# Reading a minibinder interface on a Campylobacter DUF2442 protein

The binder covers a mixed surface on a DUF2442 domain-containing protein from Campylobacter. Exposed aromatic rings on helices and loops lie beside a run of acidic side chains, with lysines nearby.

Target: MFCKITSVKALENYTLLIGFDDGKKFIYDILSLCEKFEVFRDLKTIKGLFKQVKIEPKGYALSWNSSIDISADEIYFGDTTKFVGG

Starting 92-residue minibinder: GVSVRVQVYRGRGGRRLLSRILVREGGRVVRLSELLHELKDMSPAERRAMAERVKAFDLARARVRAEFEHVDPAAQERYLARLDAMRDEVLQ

Predicted complex (target, then binder):
Amino acid sequence: MFCKITSVKALENYTLLIGFDDGKKFIYDILSLCEKFEVFRDLKTIKGLFKQVKIEPKGYALSWNSSIDISADEIYFGDTTKFVGG
Amino acid sequence: GVSVRVQVYRGRGGRRLLSRILVREGGRVVRLSELLHELKDMSPAERRAMAERVKAFDLARARVRAEFEHVDPAAQERYLARLDAMRDEVLQ
């Protein structure tokens, strides 16, 4: 039941639109992560970093740099996601 | 053989977020979810022949349990359930 990320789009207010290979799409809230986990706070404080999000090869995670990533399953099953279609 | 490494982020109030479950097999290191997809692309007979790689799920479970034990029980429960589901998918 674990799917690969096929698309990511940085939206306003530190949110991401994320598509998976099963056709589902999610809105993922990075602000909530920043409040819970300090590692993500750089995404708010380093100019331009949030928009540099990339899908890791083969789609099992998103990353911003070598220190900041989040797994596909955390996005798919995590408590900060909102299912929007698919 | 196969070895597993777990990486977590520390959070407020003793929270932990599972960042990576990495499986090493020889010179290769992959996320556990990648190994799952590789095994699911195999026939059931091929998967059974890869018994050493299937052990990675049991090792991952033990490592995740230890990383969250007495620290973040709600997250531990969620991650163990996810790992159990992965293992069930490969042992059909």

The binder's first two strands face target F37, F40 and D69. Its third strand and first helix surround target Y60, and its fourth helix reaches target E74, F77 and the N-terminus. Nothing here is assayed: all structures and effects on binding are model predictions.

## 1. L17Y/R82T/M86F

Note that L17Y/R82T/M86F greatly weakens predicted affinity. In the starting design, binder L17 rests against target F37, F40 and E74, while binder R82 forms a salt bridge with target E74. Binder M86 only grazes the target. The mutant cannot be placed confidently, and no single mutation can be blamed.

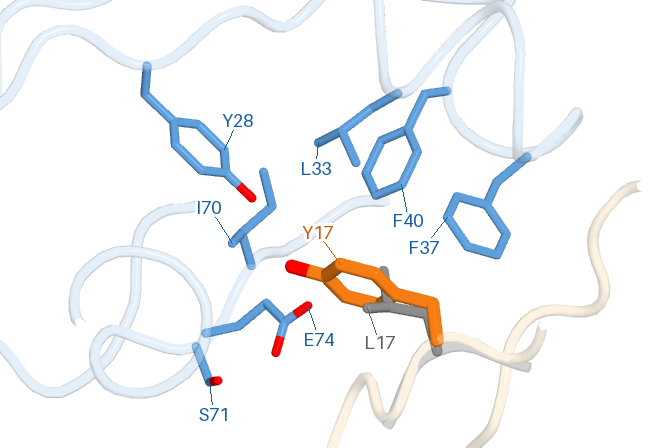
L17Y near target F37, F40 and E74, with the old side chain gray, the new one orange and target residues blue. Each close-up shows one of several predicted models, with close polar atoms joined by dashes; the text follows the consensus of the predictions, so the two can differ.

## 2. L17F

Introducing L17F leaves predicted affinity about the same. Phenylalanine keeps leucine's contacts and adds target L33 and I70, while contacts elsewhere come and go. This greasy patch apparently accepts a larger side chain without rewarding it, so leucine stays.

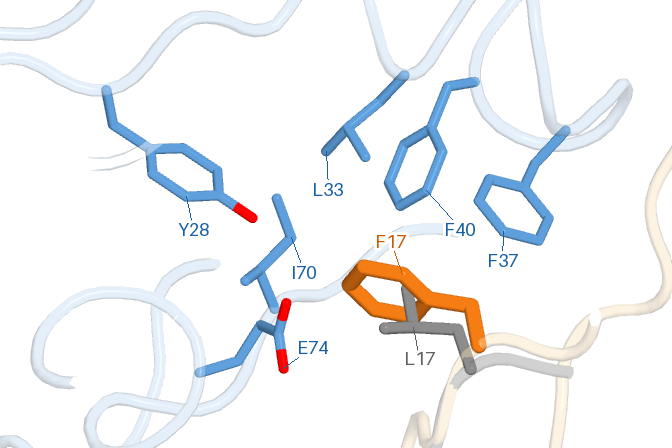
L17F among target L33, F37, F40 and I70.

## 3. R31V

Introduce R31V and you get a steep decline in predicted binding. From the third strand, binder R31 forms salt bridges with target E56 and D69 and lies against target Y60 and A61. Valine has neither the charge nor the reach, which probably explains why no reliable pose emerges.

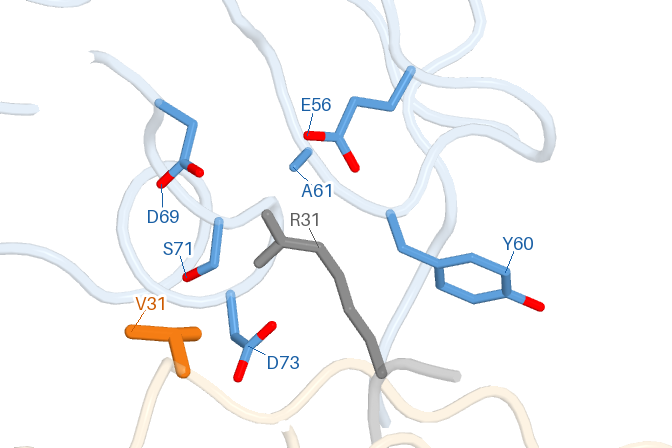
R31V, overlaid on the earlier pose, near target E56, Y60 and D69.

## 4. E34K

The binder receives E34K, and the predicted outcome is a large decline. Binder E34, in the first helix, pairs with target K58 and touches target Y60. The mutant's placement is uncertain, but reversing the charge presumably turns attraction into repulsion.

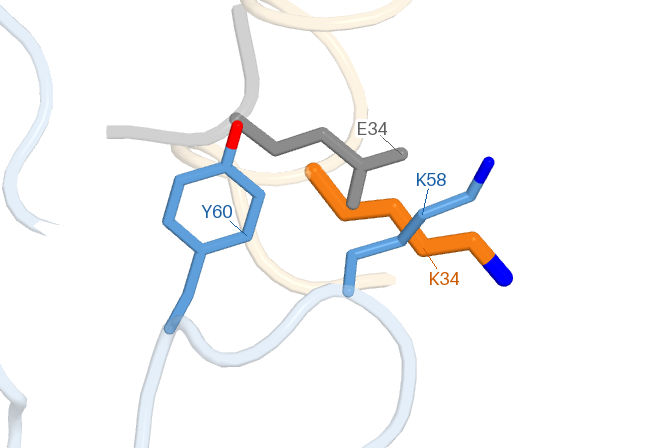
E34K beside target K58 and Y60.

## 5. R15W

Once R15W is introduced, the modelled interaction weakens sharply. Binder R15, on the second strand, lies along target K36 and F37. The model finds no convincing arrangement with tryptophan, whose rigid bulk may fit poorly here.

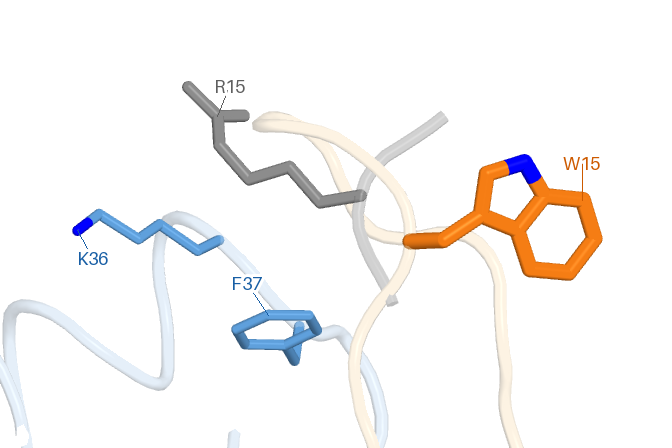
R15W, overlaid on the earlier pose, beside target K36 and F37.

## 6. H37Y

H37Y: a much worse binder by prediction. Binder H37 nestles among target F2, K4 and Y60 and hydrogen-bonds to that tyrosine. A larger ring may crowd this niche, though there is no dependable pose to check.

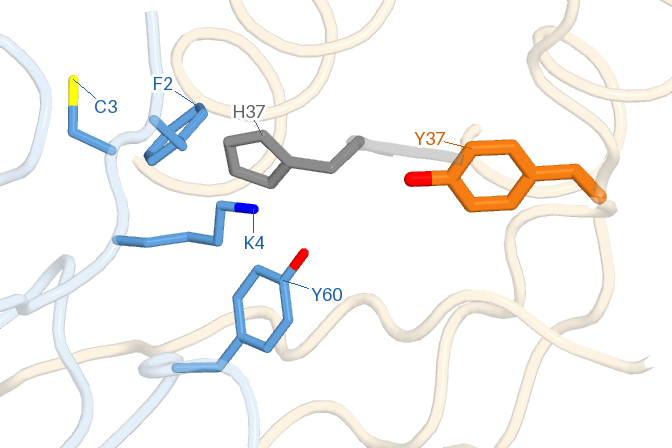
H37Y, overlaid on the earlier pose, among target F2, K4 and Y60.

## 7. E89R

Note that E89R leaves predicted affinity roughly as is. Binder E89, late in the fourth helix, hydrogen-bonds to the backbone of target M1, whereas arginine merely brushes target M1 and F2. That bond seems dispensable. The starting design remains the best design so far.

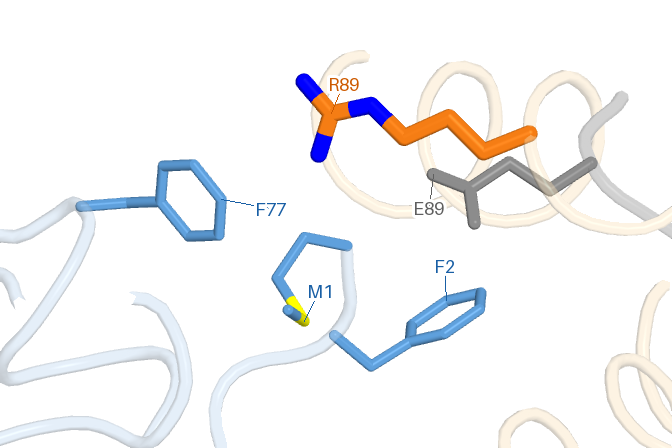
E89R near target M1 and F2.

## 8. G11F/M86Y/E89M

Introducing G11F/M86Y/E89M greatly decreases computed affinity. Binder G11 and M86 have only glancing contacts, near target F37 and F2 respectively, and methionine removes the polar group at binder position 89. The new rings might disturb the fold or the fit, but without a trustworthy pose the cause is unresolved.

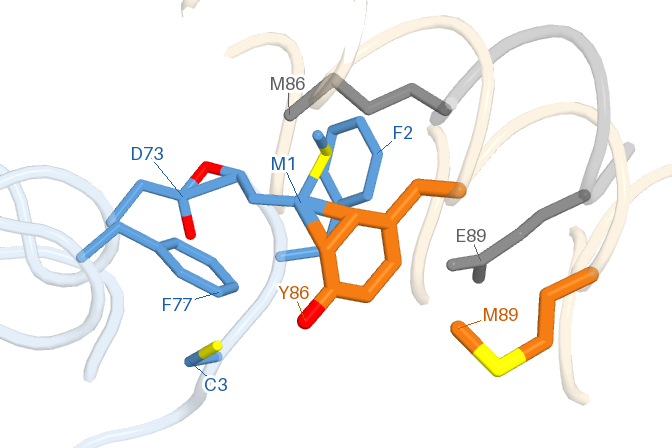
M86Y/E89M near target M1, F2 and F77.

## 9. R10I

Introduce R10I and predicted binding declines. Binder R10, on the first strand, hardly meets target F37 and E38, yet the mutant has no well-defined placement. The contacts do not explain this result.

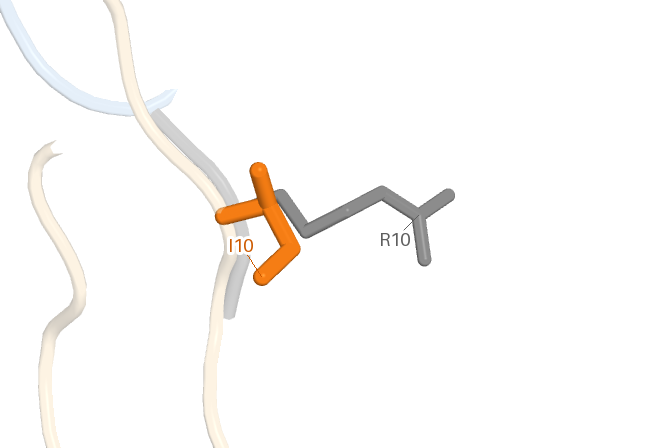
R10I, with no target residue close enough to draw.

## 10. L17A/S19M/E34D

With L17A/S19M/E34D, the predicted outcome is a large decline. The mutations shrink the binder's contact with target F37 and F40, remove the hydroxyl that bonds to target D69, and shorten the acid facing target K58. Any could contribute, and the resulting complex is too uncertain to inspect.

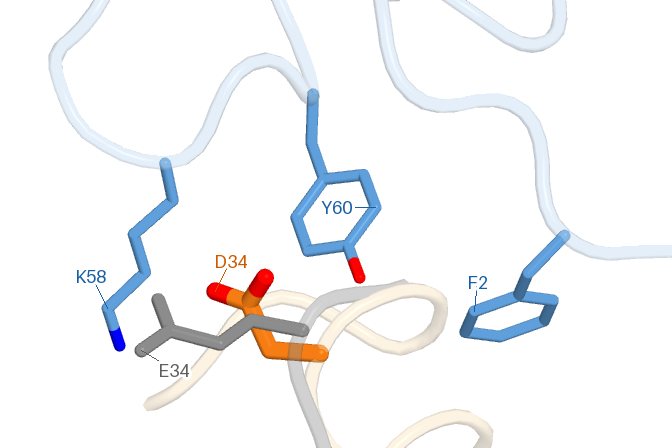
E34D near target K58 and Y60.

## 11. L17S

Once L17S is introduced, the modelled interaction weakens greatly, and no confident pose survives. Small, polar serine cannot cover target F37 and F40 as leucine does. Together with the tolerated phenylalanine, this suggests that binder position 17 needs nonpolar bulk.

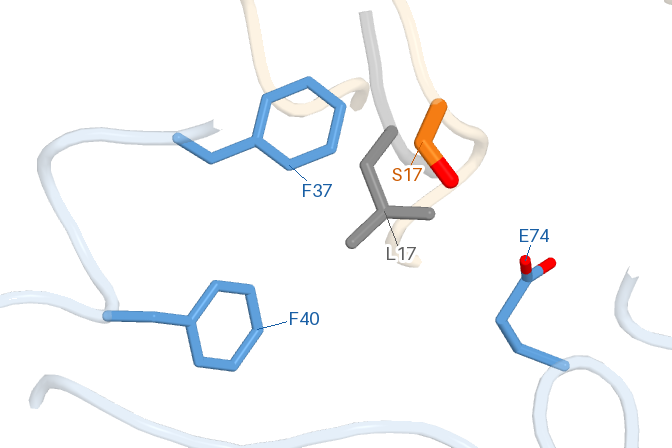
L17S facing target F37, F40 and E74.

## 12. E89L

E89L: a better binder by prediction. Leucine trades the hydrogen bond to target M1 for packing against target F2, while binder H37 loses its bond to target Y60. Covering the exposed ring plausibly supplies the gain. This mutant becomes the best design so far.

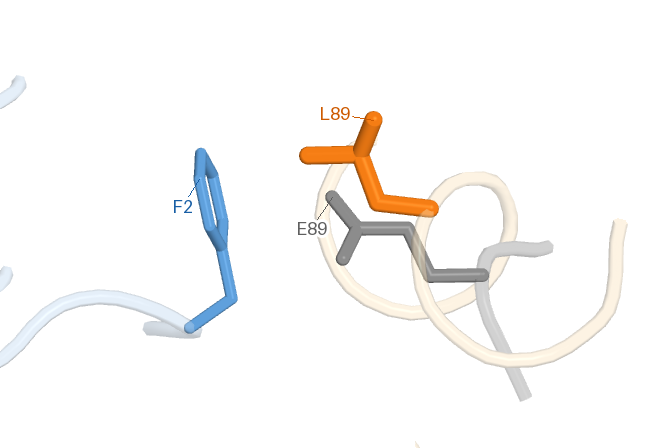
E89L beside target F2, with the old binder overlaid on the new pose.

## 13. R20N

Note that R20N weakens predicted affinity. The salt bridge from binder R20 to target D69 becomes a neutral hydrogen bond, and binder S19 loses its own bond to that aspartate. Positive charge appears valuable here, and R20 stays.

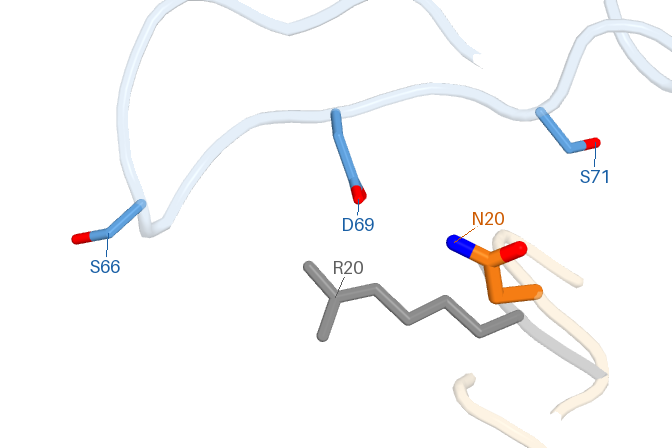
R20N near target S66, D69 and S71.

## 14. S19R

Introducing S19R greatly increases predicted affinity. Serine offers target D69 a hydrogen bond. Arginine lies against it, forms a salt bridge and reaches the backbone of target S66. Binder R82 and A85 also gain contact with target F2. Length and charge together probably account for the benefit. The best design so far now carries S19R/E89L.

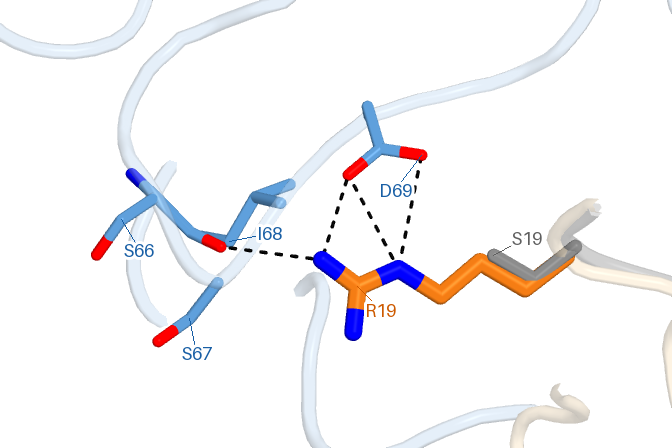
S19R near target S66, S67 and D69.

## 15. R15N/A51P/L89E

Introduce R15N/A51P/L89E and predicted binding improves. Binder N15 keeps contact with target F37 but leaves target K36, perhaps easing repulsion between positive charges. Binder position 51, in the third helix, makes no lasting target contact either way. The restored E89 now packs against target F2, so that contact does not require leucine. No mutation can be credited alone, and all three carry forward.

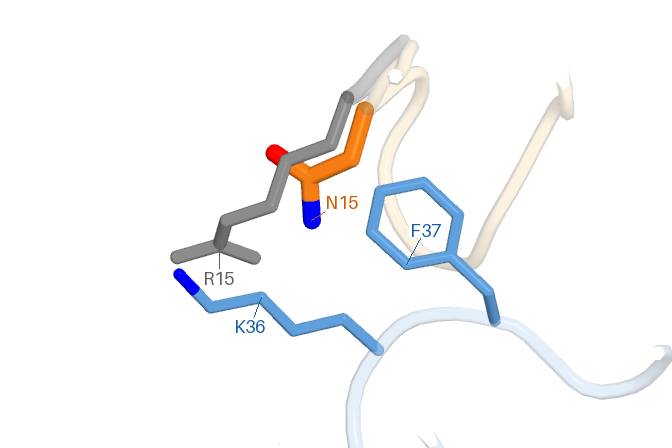
R15N beside target K36 and F37.

## 16. R16W/Y79D/R82L

The binder receives R16W/Y79D/R82L, and the predicted outcome is a decline. Binder position 16 still only skims target F37. Y79D gives up a hydrogen bond and packing with target E74, and R82L loses the salt bridge to it while still touching target F2 and F77. Abandoning that acid is a plausible cause, though the mutations are not separated.

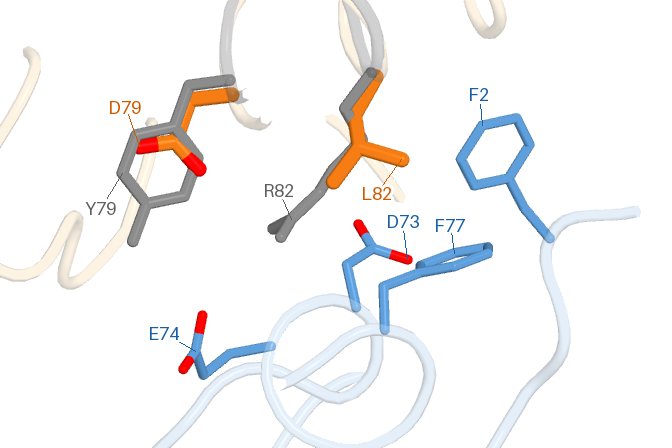
Y79D/R82L near target F2, D73, E74 and F77.

## 17. Y9R/H37K/R82H

Once Y9R/H37K/R82H is introduced, the modelled interaction weakens. Binder R9 keeps tyrosine's packing on target V39 and F40 and forms a salt bridge with target D69, but binder R20 loses its bridge there. Binder K37 touches target F2 and drops target K4 and Y60. Binder H82 hydrogen-bonds to target D73 but lacks arginine's bridge to target E74. The new contacts apparently fail to repay the combined losses.

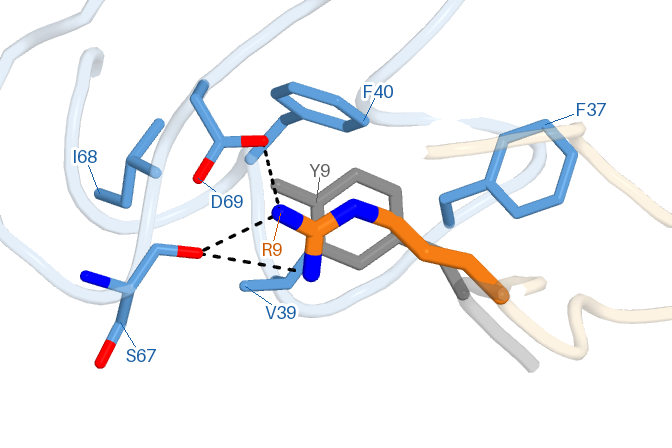
Y9R near target V39, F40, S67 and D69.

## 18. R19L

R19L: a far worse binder by prediction. Leucine makes only passing contact with target D69 and S71, losing both the salt bridge and the bond to target S66. Binder Y9 also loses its hold on target F40 and the D69 backbone. Nonpolar bulk seems a poor substitute for arginine beside this acid.

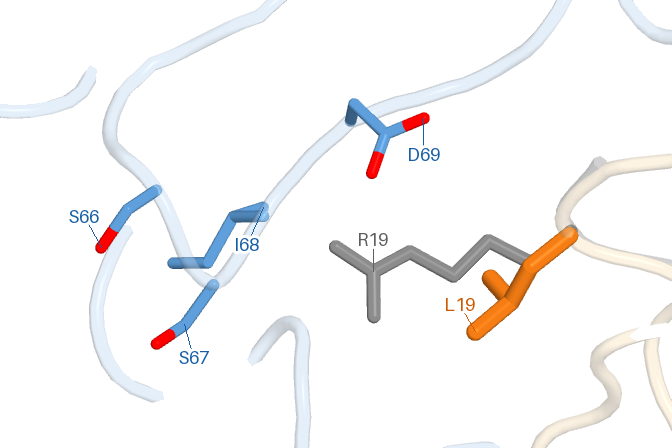
R19L near target S66, S67 and D69.

## What this target wants

The best design overall is mutant 15, which differs from the start by R15N/S19R/A51P. Its interface is modelled with confidence, and its predicted binding is far better.

Final sequence: GVSVRVQVYRGRGGNRLLRRILVREGGRVVRLSELLHELKDMSPAERRAMPERVKAFDLARARVRAEFEHVDPAAQERYLARLDAMRDEVLQ

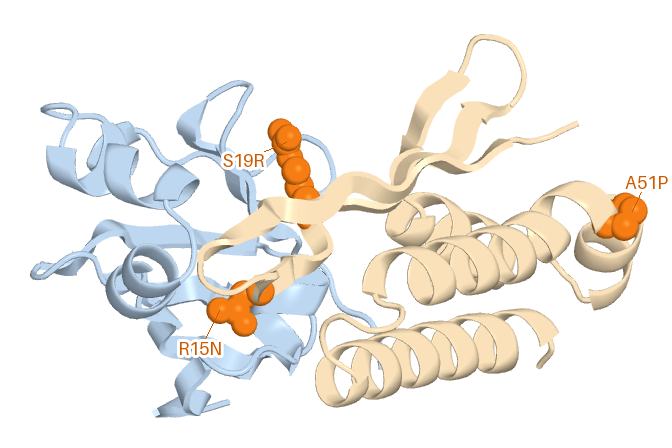
The final complex, with the target pale blue, the binder pale orange and side chains that differ from the start as orange spheres.

The predictions favor positive charge around target D69, supplied by binder R19, R20 and R31, the last also reaching target E56. They favor leucine or phenylalanine at binder position 17 against target F37 and F40, glutamate at binder position 34 opposite target K58, and histidine at binder position 37 beside target Y60.

Binder Y9 covers target V39 and F40, and binder Y79 and R82 hold target E74, although the case for keeping them rests on combined mutants. Packing against target F2 also appears useful, with leucine or glutamate able to provide it from binder position 89.

On the same predictions, avoid neutralizing the binder's arginines around target D69, facing target K58 with lysine, or making binder position 17 small and polar. Tryptophan at binder position 15, tyrosine at 37 and isoleucine at 10 are also disfavored.